# Nanobody design against a Chitinophaga globin

A tryptophan in a helix is the landmark of this site on a globin from Chitinophaga. It shares the surface with methionines, other aromatic rings and several acidic side chains.

Target sequence: MAQKETRVITVVDQKITGLPRGTYALLELYCTDLDCDCRNVYINVINQAFDAPLATISYGWEELAFYKEWMGGDDEMLAEFKGPALTTFATQSQFAQRWLEILTDILNTDVAYVNRLQQHYQLVKTSIKDKQIKK

Starting nanobody (VHH): QVQLQESGGGLVQAGGSLRLSCAASGRTDVIYYMGWFRQAPGTEREFVAAINWNDGSTYYADSVKGRFTISIDKAKNTVYLQMNSLKPEDTAVYYCAAITRSPDHPPKRYWGQGTQVTVSS

Predicted complex (target, then binder):
Amino acid sequence: MAQKETRVITVVDQKITGLPRGTYALLELYCTDLDCDCRNVYINVINQAFDAPLATISYGWEELAFYKEWMGGDDEMLAEFKGPALTTFATQSQFAQRWLEILTDILNTDVAYVNRLQQHYQLVKTSIKDKQIKK
Amino acid sequence: QVQLQESGGGLVQAGGSLRLSCAASGRTDVIYYMGWFRQAPGTEREFVAAINWNDGSTYYADSVKGRFTISIDKAKNTVYLQMNSLKPEDTAVYYCAAITRSPDHPPKRYWGQGTQVTVSS
Repeated sequence: MAQKETRVITVVDQKITGLPRGTYALLELYCTDLDCDCRNVYINVINQAFDAPLATISYGWEELAFYKEWMGGDDEMLAEFKGPALTTFATQSQFAQRWLEILTDILNTDVAYVNRLQQHYQLVKTSIKDKQIKK
Repeated sequence: QVQLQESGGGLVQAGGSLRLSCAASGRTDVIYYMGWFRQAPGTEREFVAAINWNDGSTYYADSVKGRFTISIDKAKNTVYLQMNSLKPEDTAVYYCAAITRSPDHPPKRYWGQGTQVTVSS
């Protein structure tokens, strides 16, 4: 299910896009702690030709007010948590800023994709809860 | 996995001072932010102060600016909240919080057990 719902982007023209040609997958990472209500995802931009993600992007699908309650602080501090933003601790490729621009557009315009991120978050939490109950 | 232990709460007269401490243990290498929240009976938990673990940048709620100071001691994995000019409205349970992150893990929040601060008139 997760693999079939993974977003894939094919880049055909490097001169127009500024990105190497090829197929990129937008892999999702979620928190597995049942007691953490973070409502966040890391999106890793993966291309098989590269040994590491070309970008790691943090994104929260709730409004800024949610993250203000969750972490506190002012709007500048919260911008990194709400995102979309490149994570400061991950190694980012020279293409990461372009991928951030692309992902920002997708996250702002593709409601179905954002809904799927939320569904996958809930599926991860449900899977962990079921394992704790059965084990 | 991070464990947080607060200390330093108590009873103090208005105008007085207290210093709260929060010691972190476990996977402290992935701590990104630490901070303090407080909750009075019948209210929602509210942000008080936070500090960026790496660069030391600080953030304060408007209600405590100029009176409270957050600081860290990385050698002890401890965050402090110096509370001066305390008022009865500062009475609350104060909770330490930590935000962690790593290349493999989205941001995760941890709470301490809380420490009571009571400011009498």

All structures and effects on binding described here come from computation, with none measured experimentally. Residues are numbered sequentially along each chain, without an antibody numbering scheme.

At the start, the binder's CDR1, CDR2 and framework cover the target's Met71, Met77 and Phe81. CDR3 reaches from the target's Trp70 to its Tyr42, Phe89 and the stretch around Cys31. Each round edits the reference, meaning the best design so far.

## 1. N52R

N52R in CDR2 brings a predicted gain and becomes the reference. The binder's Asn52 has no steady contact, and arginine only grazes the target's Met77. Elsewhere, binder Tyr33 gains a hydrogen bond to the target's Gly73 backbone, while the backbone of binder His105 loses one to target Tyr42. A positive charge may suit this acidic site, but the contacts offer no clear explanation.

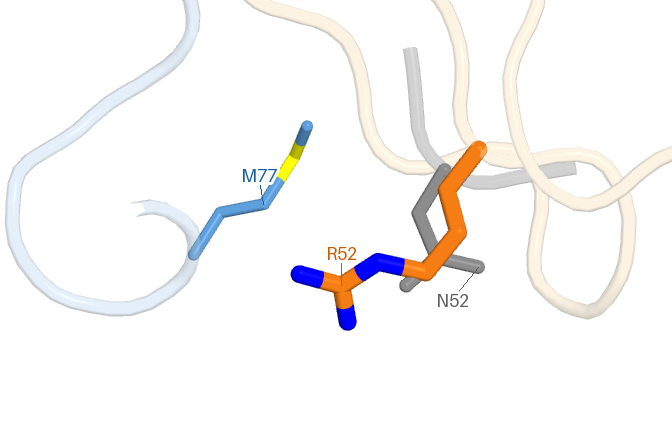
N52R beside target Met77, with the old side chain gray, the new one orange and target residues blue. Here and below, any dashes link polar atoms that lie close in one sampled model; some don't hold up in repeat predictions, and the text doesn't count them.

## 2. R109P

Predicted affinity falls with R109P in CDR3, so the reference stays. The binder's Arg109 rests against target Trp70 and hydrogen-bonds to its backbone. The proline variant cannot be placed reliably. Proline donates no hydrogen bond and restricts the backbone, either of which could contribute.

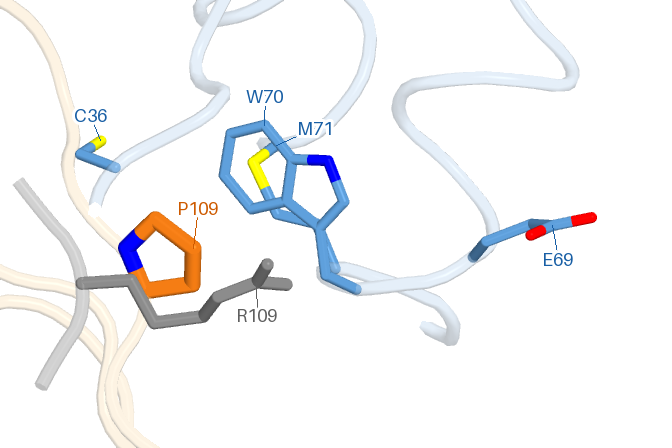
R109P with target Glu69, Trp70 and Met71.

## 3. S102T and K108Y

Together, S102T and K108Y in CDR3 give a predicted loss, and neither is kept. Binder residue 102 only skims target Tyr42 and Phe89 in either form. At binder position 108, tyrosine replaces lysine's salt bridge to target Asp33 with a hydrogen bond and leaves target Cys31. The hydrogen bond from binder Tyr33 to target Gly73 also goes. Losing the charge pair is a plausible cause, though the edits are not separated.

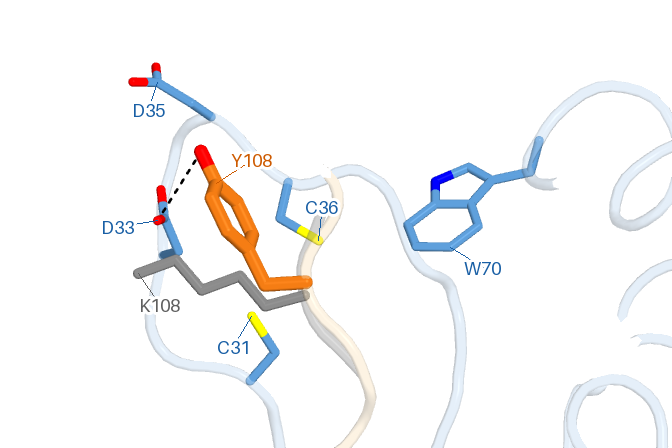
K108Y with target Cys31, Asp33 and Cys36.

## 4. R109K

R109K is predicted to be tolerated, with essentially no change, and the reference retains arginine. Lysine reproduces both the contact with target Trp70 and the hydrogen bond to its backbone. This suggests that either long, positively charged donor can serve here.

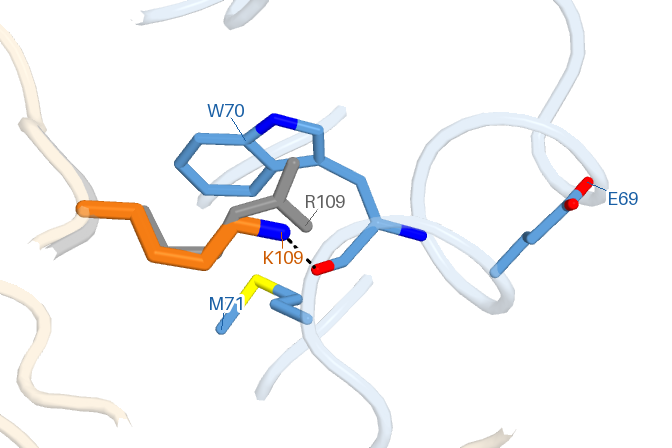
R109K beside target Glu69, Trp70 and Met71.

## 5. P106A

A large predicted loss follows P106A in CDR3, and proline stays. In the reference, binder Pro106 nestles against target Leu29, Tyr30 and Tyr42. With alanine, no dependable model of the complex emerges. The proline ring probably supplies both a fitted nonpolar surface and a constraint on the loop's shape.

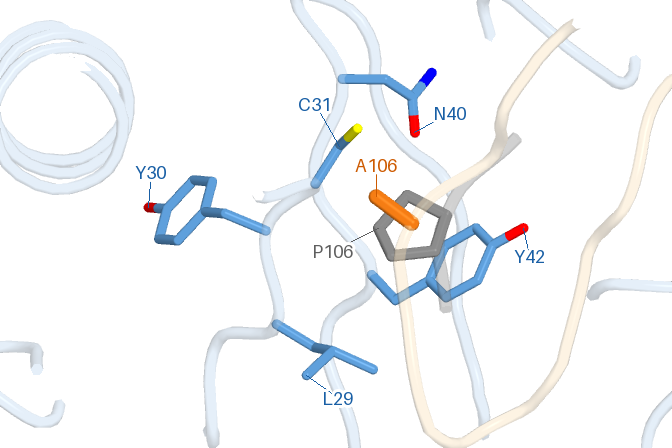
P106A among target Leu29, Tyr30 and Tyr42.

## 6. H105F and P106F

The pair H105F and P106F is predicted to be severely damaging and is dropped. Binder His105 ordinarily lies against target Cys31, next to the patch that binder Pro106 covers. The variant's position on the target is uncertain, so its contacts cannot be read. Removing proline may again upset the loop, although H105F could share the blame.

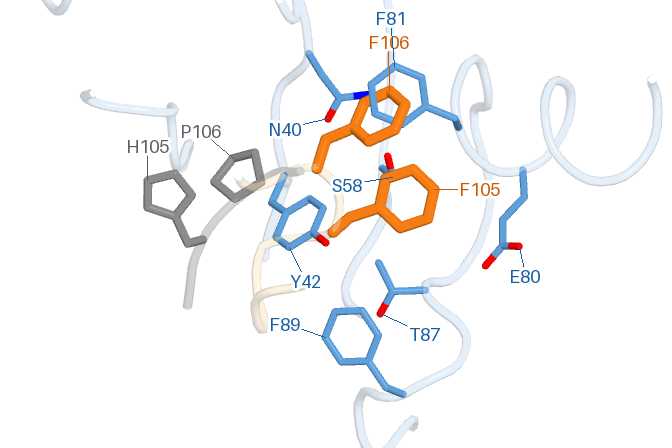
H105F and P106F, laid onto the earlier design's pose, near target Tyr42, Phe81 and Phe89.

## 7. A50P

Predicted affinity rises sharply with A50P in CDR2, which is carried forward. The reference's Ala50 makes no steady contact, whereas proline meets target Gly72 and Met77. Binder Tyr32 and Tyr33 both gain contact with target Phe81, and Tyr33 moves its hydrogen bond from the target's Gly73 backbone to that of Met77. A close approach of like charges, binder Glu44 and target Glu69, also disappears. The compact ring seems to fill a gap and help the neighbouring surface settle.

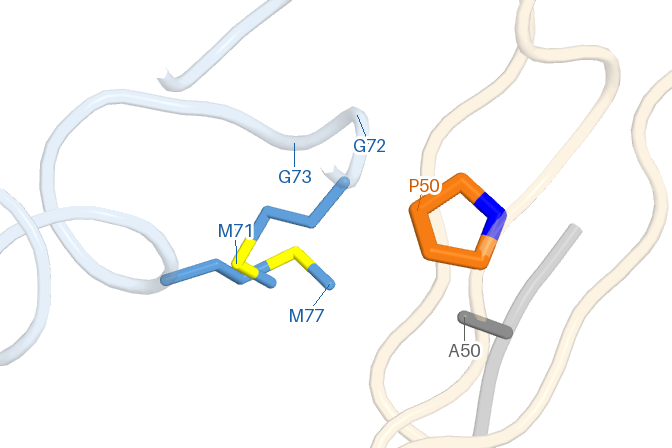
A50P with target Met71, Gly72, Gly73 and Met77.

## 8. I99V

I99V in CDR3 yields a predicted gain and joins the reference. Isoleucine touches target Trp70, Met71 and Phe81. Valine, one carbon smaller, keeps the aromatic partners, and binder Lys108 regains contact with target Cys31. A shorter hydrophobic side chain may let the loop sit more comfortably.

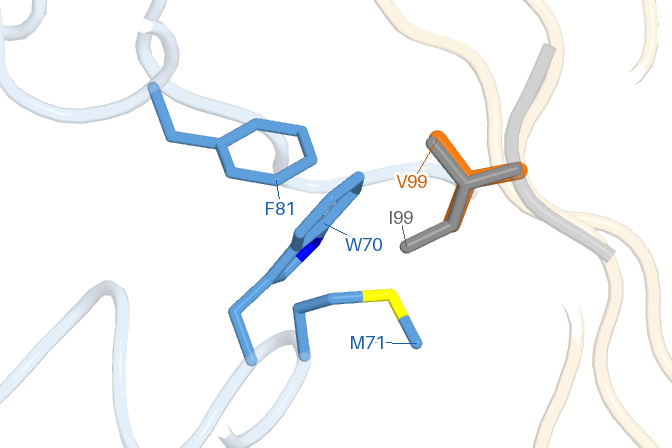
I99V against target Trp70, Met71 and Phe81.

## 9. T58S

With T58S in CDR2, predicted affinity falls, and threonine is retained. Both side chains merely brush target Met77, but binder Tyr33 loses its contact with target Phe81. The effect looks indirect: threonine's branched side chain may support the local shape of the binder.

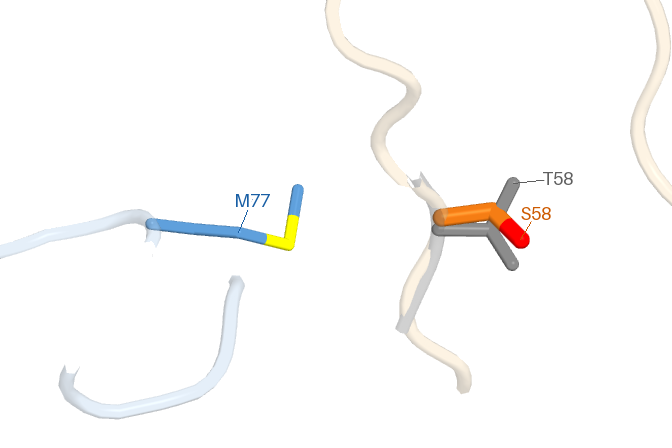
T58S near target Met77.

## 10. Y59P

Y59P in CDR2 produces a large predicted loss and is set aside. Binder Tyr59 hydrogen-bonds to target Lys68 and lies across Lys68, Gly73, Asp74 and Met77, of which proline reaches only Gly73 and Asp74. Binder Tyr33 shifts its hydrogen bond to the target's Met71 backbone and leaves target Phe81, while binder Phe37 leaves target Trp70. A new contact between binder Arg52 and target Met77 apparently cannot replace the tyrosine's broad ring and hydroxyl.

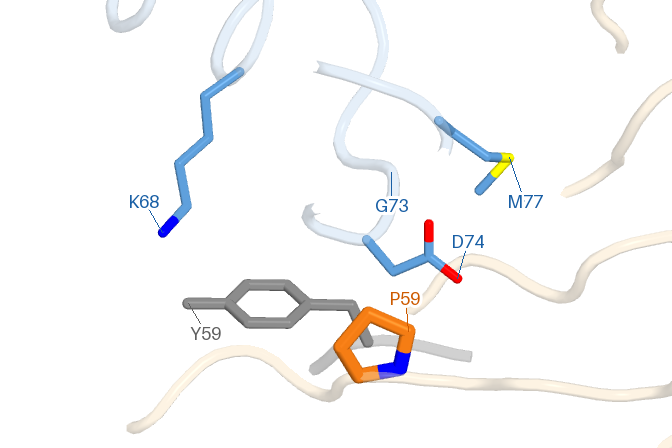
Y59P with target Lys68, Gly73, Asp74 and Met77.

## 11. Y32I and P50Y

Combining Y32I in CDR1 with P50Y in CDR2 makes predicted affinity fall steeply, and the reference stands. Before the edits, binder Tyr32 touches target Phe81, and binder Pro50 fits against target Gly72 and Met77. Afterwards, the binding arrangement is unresolved. Tyrosine may be too bulky at position 50, or the ring at position 32 may be missed; this round cannot tell which.

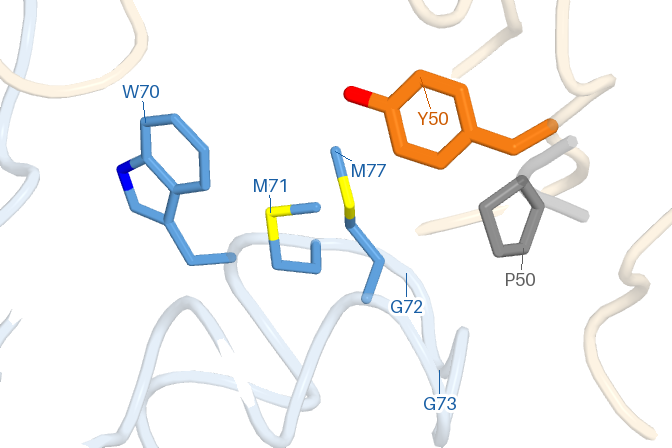
P50Y beside target Met71, Gly72 and Met77.

## 12. R109V

R109V is predicted to be highly damaging, so arginine remains. No trustworthy placement is found for the variant. Valine's short side chain cannot make arginine's hydrogen bond to the backbone of target Trp70. Taken with the proline and lysine results, this points to a need for reach and a positively charged donor.

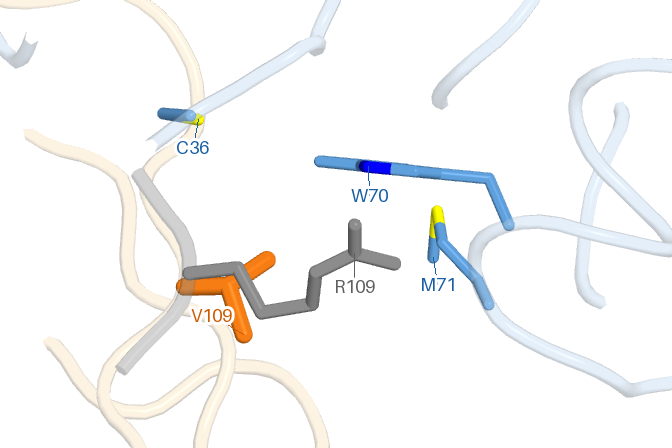
R109V with target Cys36, Trp70 and Met71.

## 13. T58A

The edit T58A gives a predicted loss and is not kept. Alanine, like threonine, has only a glancing contact with target Met77, yet binder Tyr32, Tyr33 and Val99 all lose touch with target Phe81. As with serine, the result suggests that threonine helps position other parts of the binding surface.

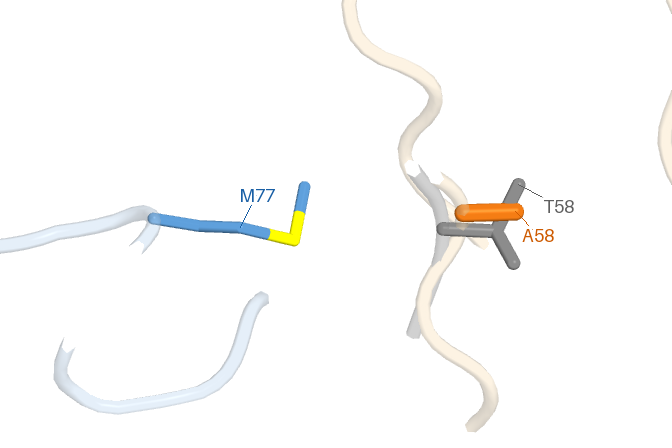
T58A near target Met77.

## 14. K108F

Predicted affinity drops a long way with K108F, leaving the reference unchanged. Phenylalanine lies along target Cys31, Thr32 and Asp33 but cannot form lysine's salt bridge to Asp33. The binder gains contacts with target Phe89 and Ala90, while its Tyr32 and Tyr33 leave target Phe81 and its Phe47 leaves target Lys68. Both aromatic replacements tried at 108 remove the charge, which is the likely common problem.

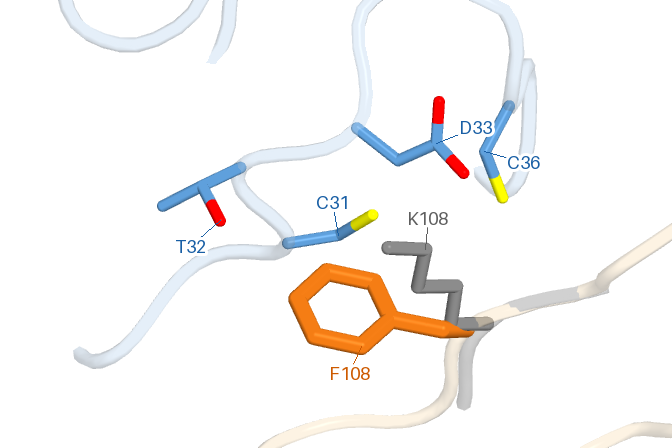
K108F against target Cys31, Thr32 and Asp33.

## 15. D104N and P107F

D104N and P107F in CDR3 are together predicted to be advantageous, and both enter the reference. Binder residue 104 just brushes target Leu29 before and after. Binder Phe107 keeps proline's contacts with target Tyr42 and Phe81 and extends to Asn40 and Glu80. The binder also gains a hydrogen bond from its His105 to target Thr32, and a contact from its Pro106 to target Cys31. The larger ring plausibly fills spare room, but its effect cannot be separated from removing the negative charge at 104.

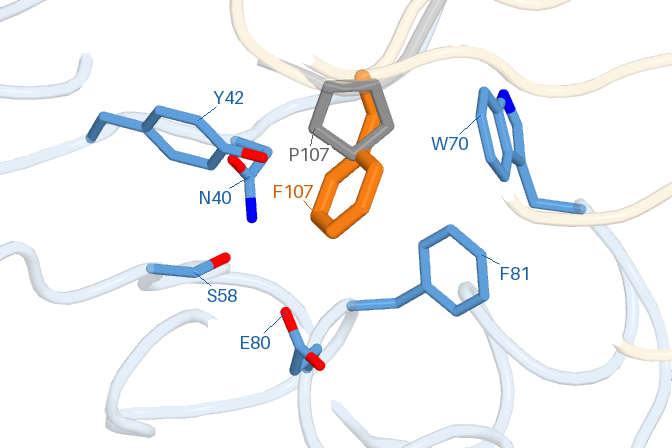
P107F among target Asn40, Tyr42, Glu80 and Phe81.

## 16. P50D and R101I

A large predicted loss accompanies P50D with R101I, and both are discarded. Aspartate at binder position 50 hardly engages target Gly72 and Met77, and brings a charge to a largely nonpolar patch. Isoleucine at binder position 101 touches target Tyr42 and Phe89 but forfeits arginine's salt bridge to Glu80 and hydrogen bond to Thr88. Other contacts with target Phe81 and Trp70 are lost too. Either edit could account for the decline.

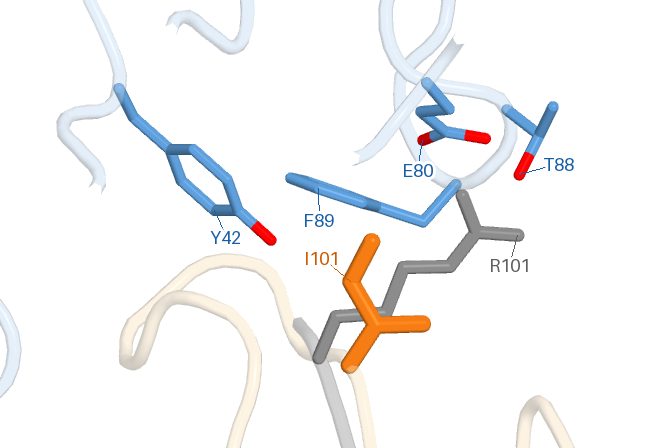
R101I with target Tyr42, Glu80, Thr88 and Phe89.

## 17. Y32K

Y32K is predicted to be strongly damaging, and tyrosine stays. Binder Tyr32 hydrogen-bonds to target Glu80 and leans on Phe81, whereas lysine scarcely reaches target Glu80 and Thr88. New hydrogen bonds form elsewhere, but target Met77 loses its bond to binder Tyr33 and its contacts with binder Pro50 and Ser57. A complementary charge nearby seems a poor substitute for a well-seated ring.

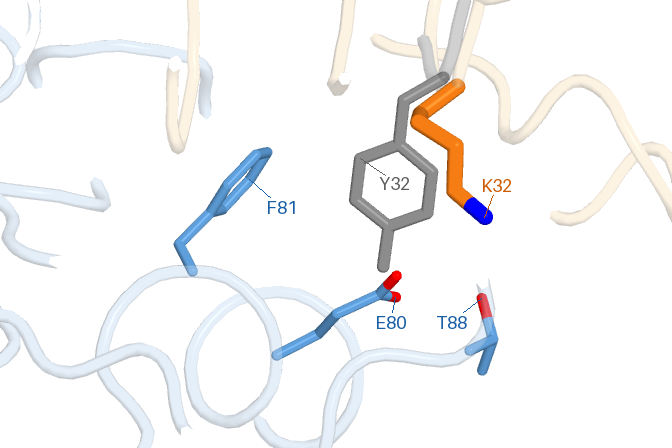
Y32K near target Glu80, Phe81 and Thr88.

## 18. H105R

H105R lowers predicted affinity and is not adopted. Binder His105 sits against target Cys31 and hydrogen-bonds to Thr32, including its backbone. Arginine gives these up for a faint contact with target Tyr42, and binder Pro106 comes away from target Cys31. Histidine's compact polar ring probably matches this loop better than a long, flexible side chain.

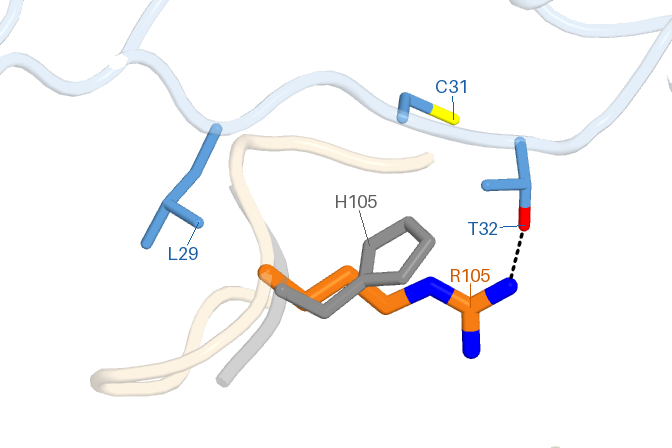
H105R with target Leu29, Cys31 and Thr32.

## The resulting design and what the target favors

The best design carries A50P, N52R, I99V, D104N and P107F. It shows a large predicted gain over the start, and its interface is modelled with confidence.

Final sequence: QVQLQESGGGLVQAGGSLRLSCAASGRTDVIYYMGWFRQAPGTEREFVAPIRWNDGSTYYADSVKGRFTISIDKAKNTVYLQMNSLKPEDTAVYYCAAVTRSPNHPFKRYWGQGTQVTVSS

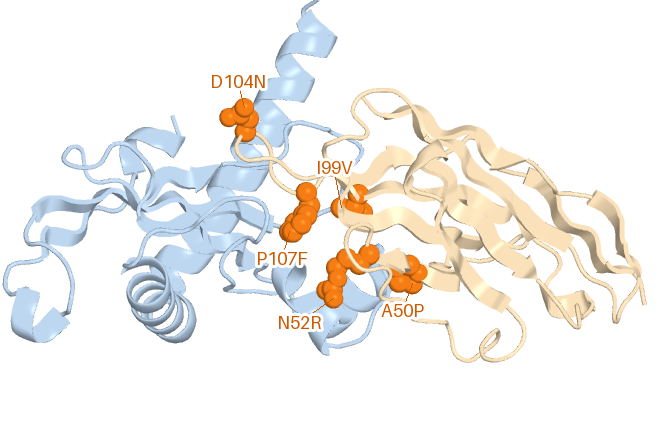
The whole final complex, with the target pale blue, the binder pale orange and side chains that differ from the start as orange spheres.

The predictions favor close nonpolar coverage of the target's Trp70, Met71, Met77 and Phe81. The binder supplies it through aromatic Tyr32, Tyr33, Phe37 and Tyr59, with compact Pro50 and Val99. Its Pro106 and Phe107 cover the area around target Tyr42, although Phe107 is supported only in combination with Asn104.

Around this core, the favored design pairs positive side chains with acids: binder Arg52 with target Glu76, binder Arg101 with target Glu80, and binder Lys108 with target Asp33. Arginine or lysine at binder position 109 suits the backbone of target Trp70, and histidine at 105 suits target Thr32.

On the binder, the predictions argue against trading Lys108 for an aromatic ring, putting short nonpolar residues at 109, or giving up the rings of Tyr32, Tyr59, His105 and Pro106. Bulk or negative charge at position 50 is suspect, though seen only in paired edits. They also favor keeping Thr58, where smaller side chains bring predicted losses despite hardly meeting the target.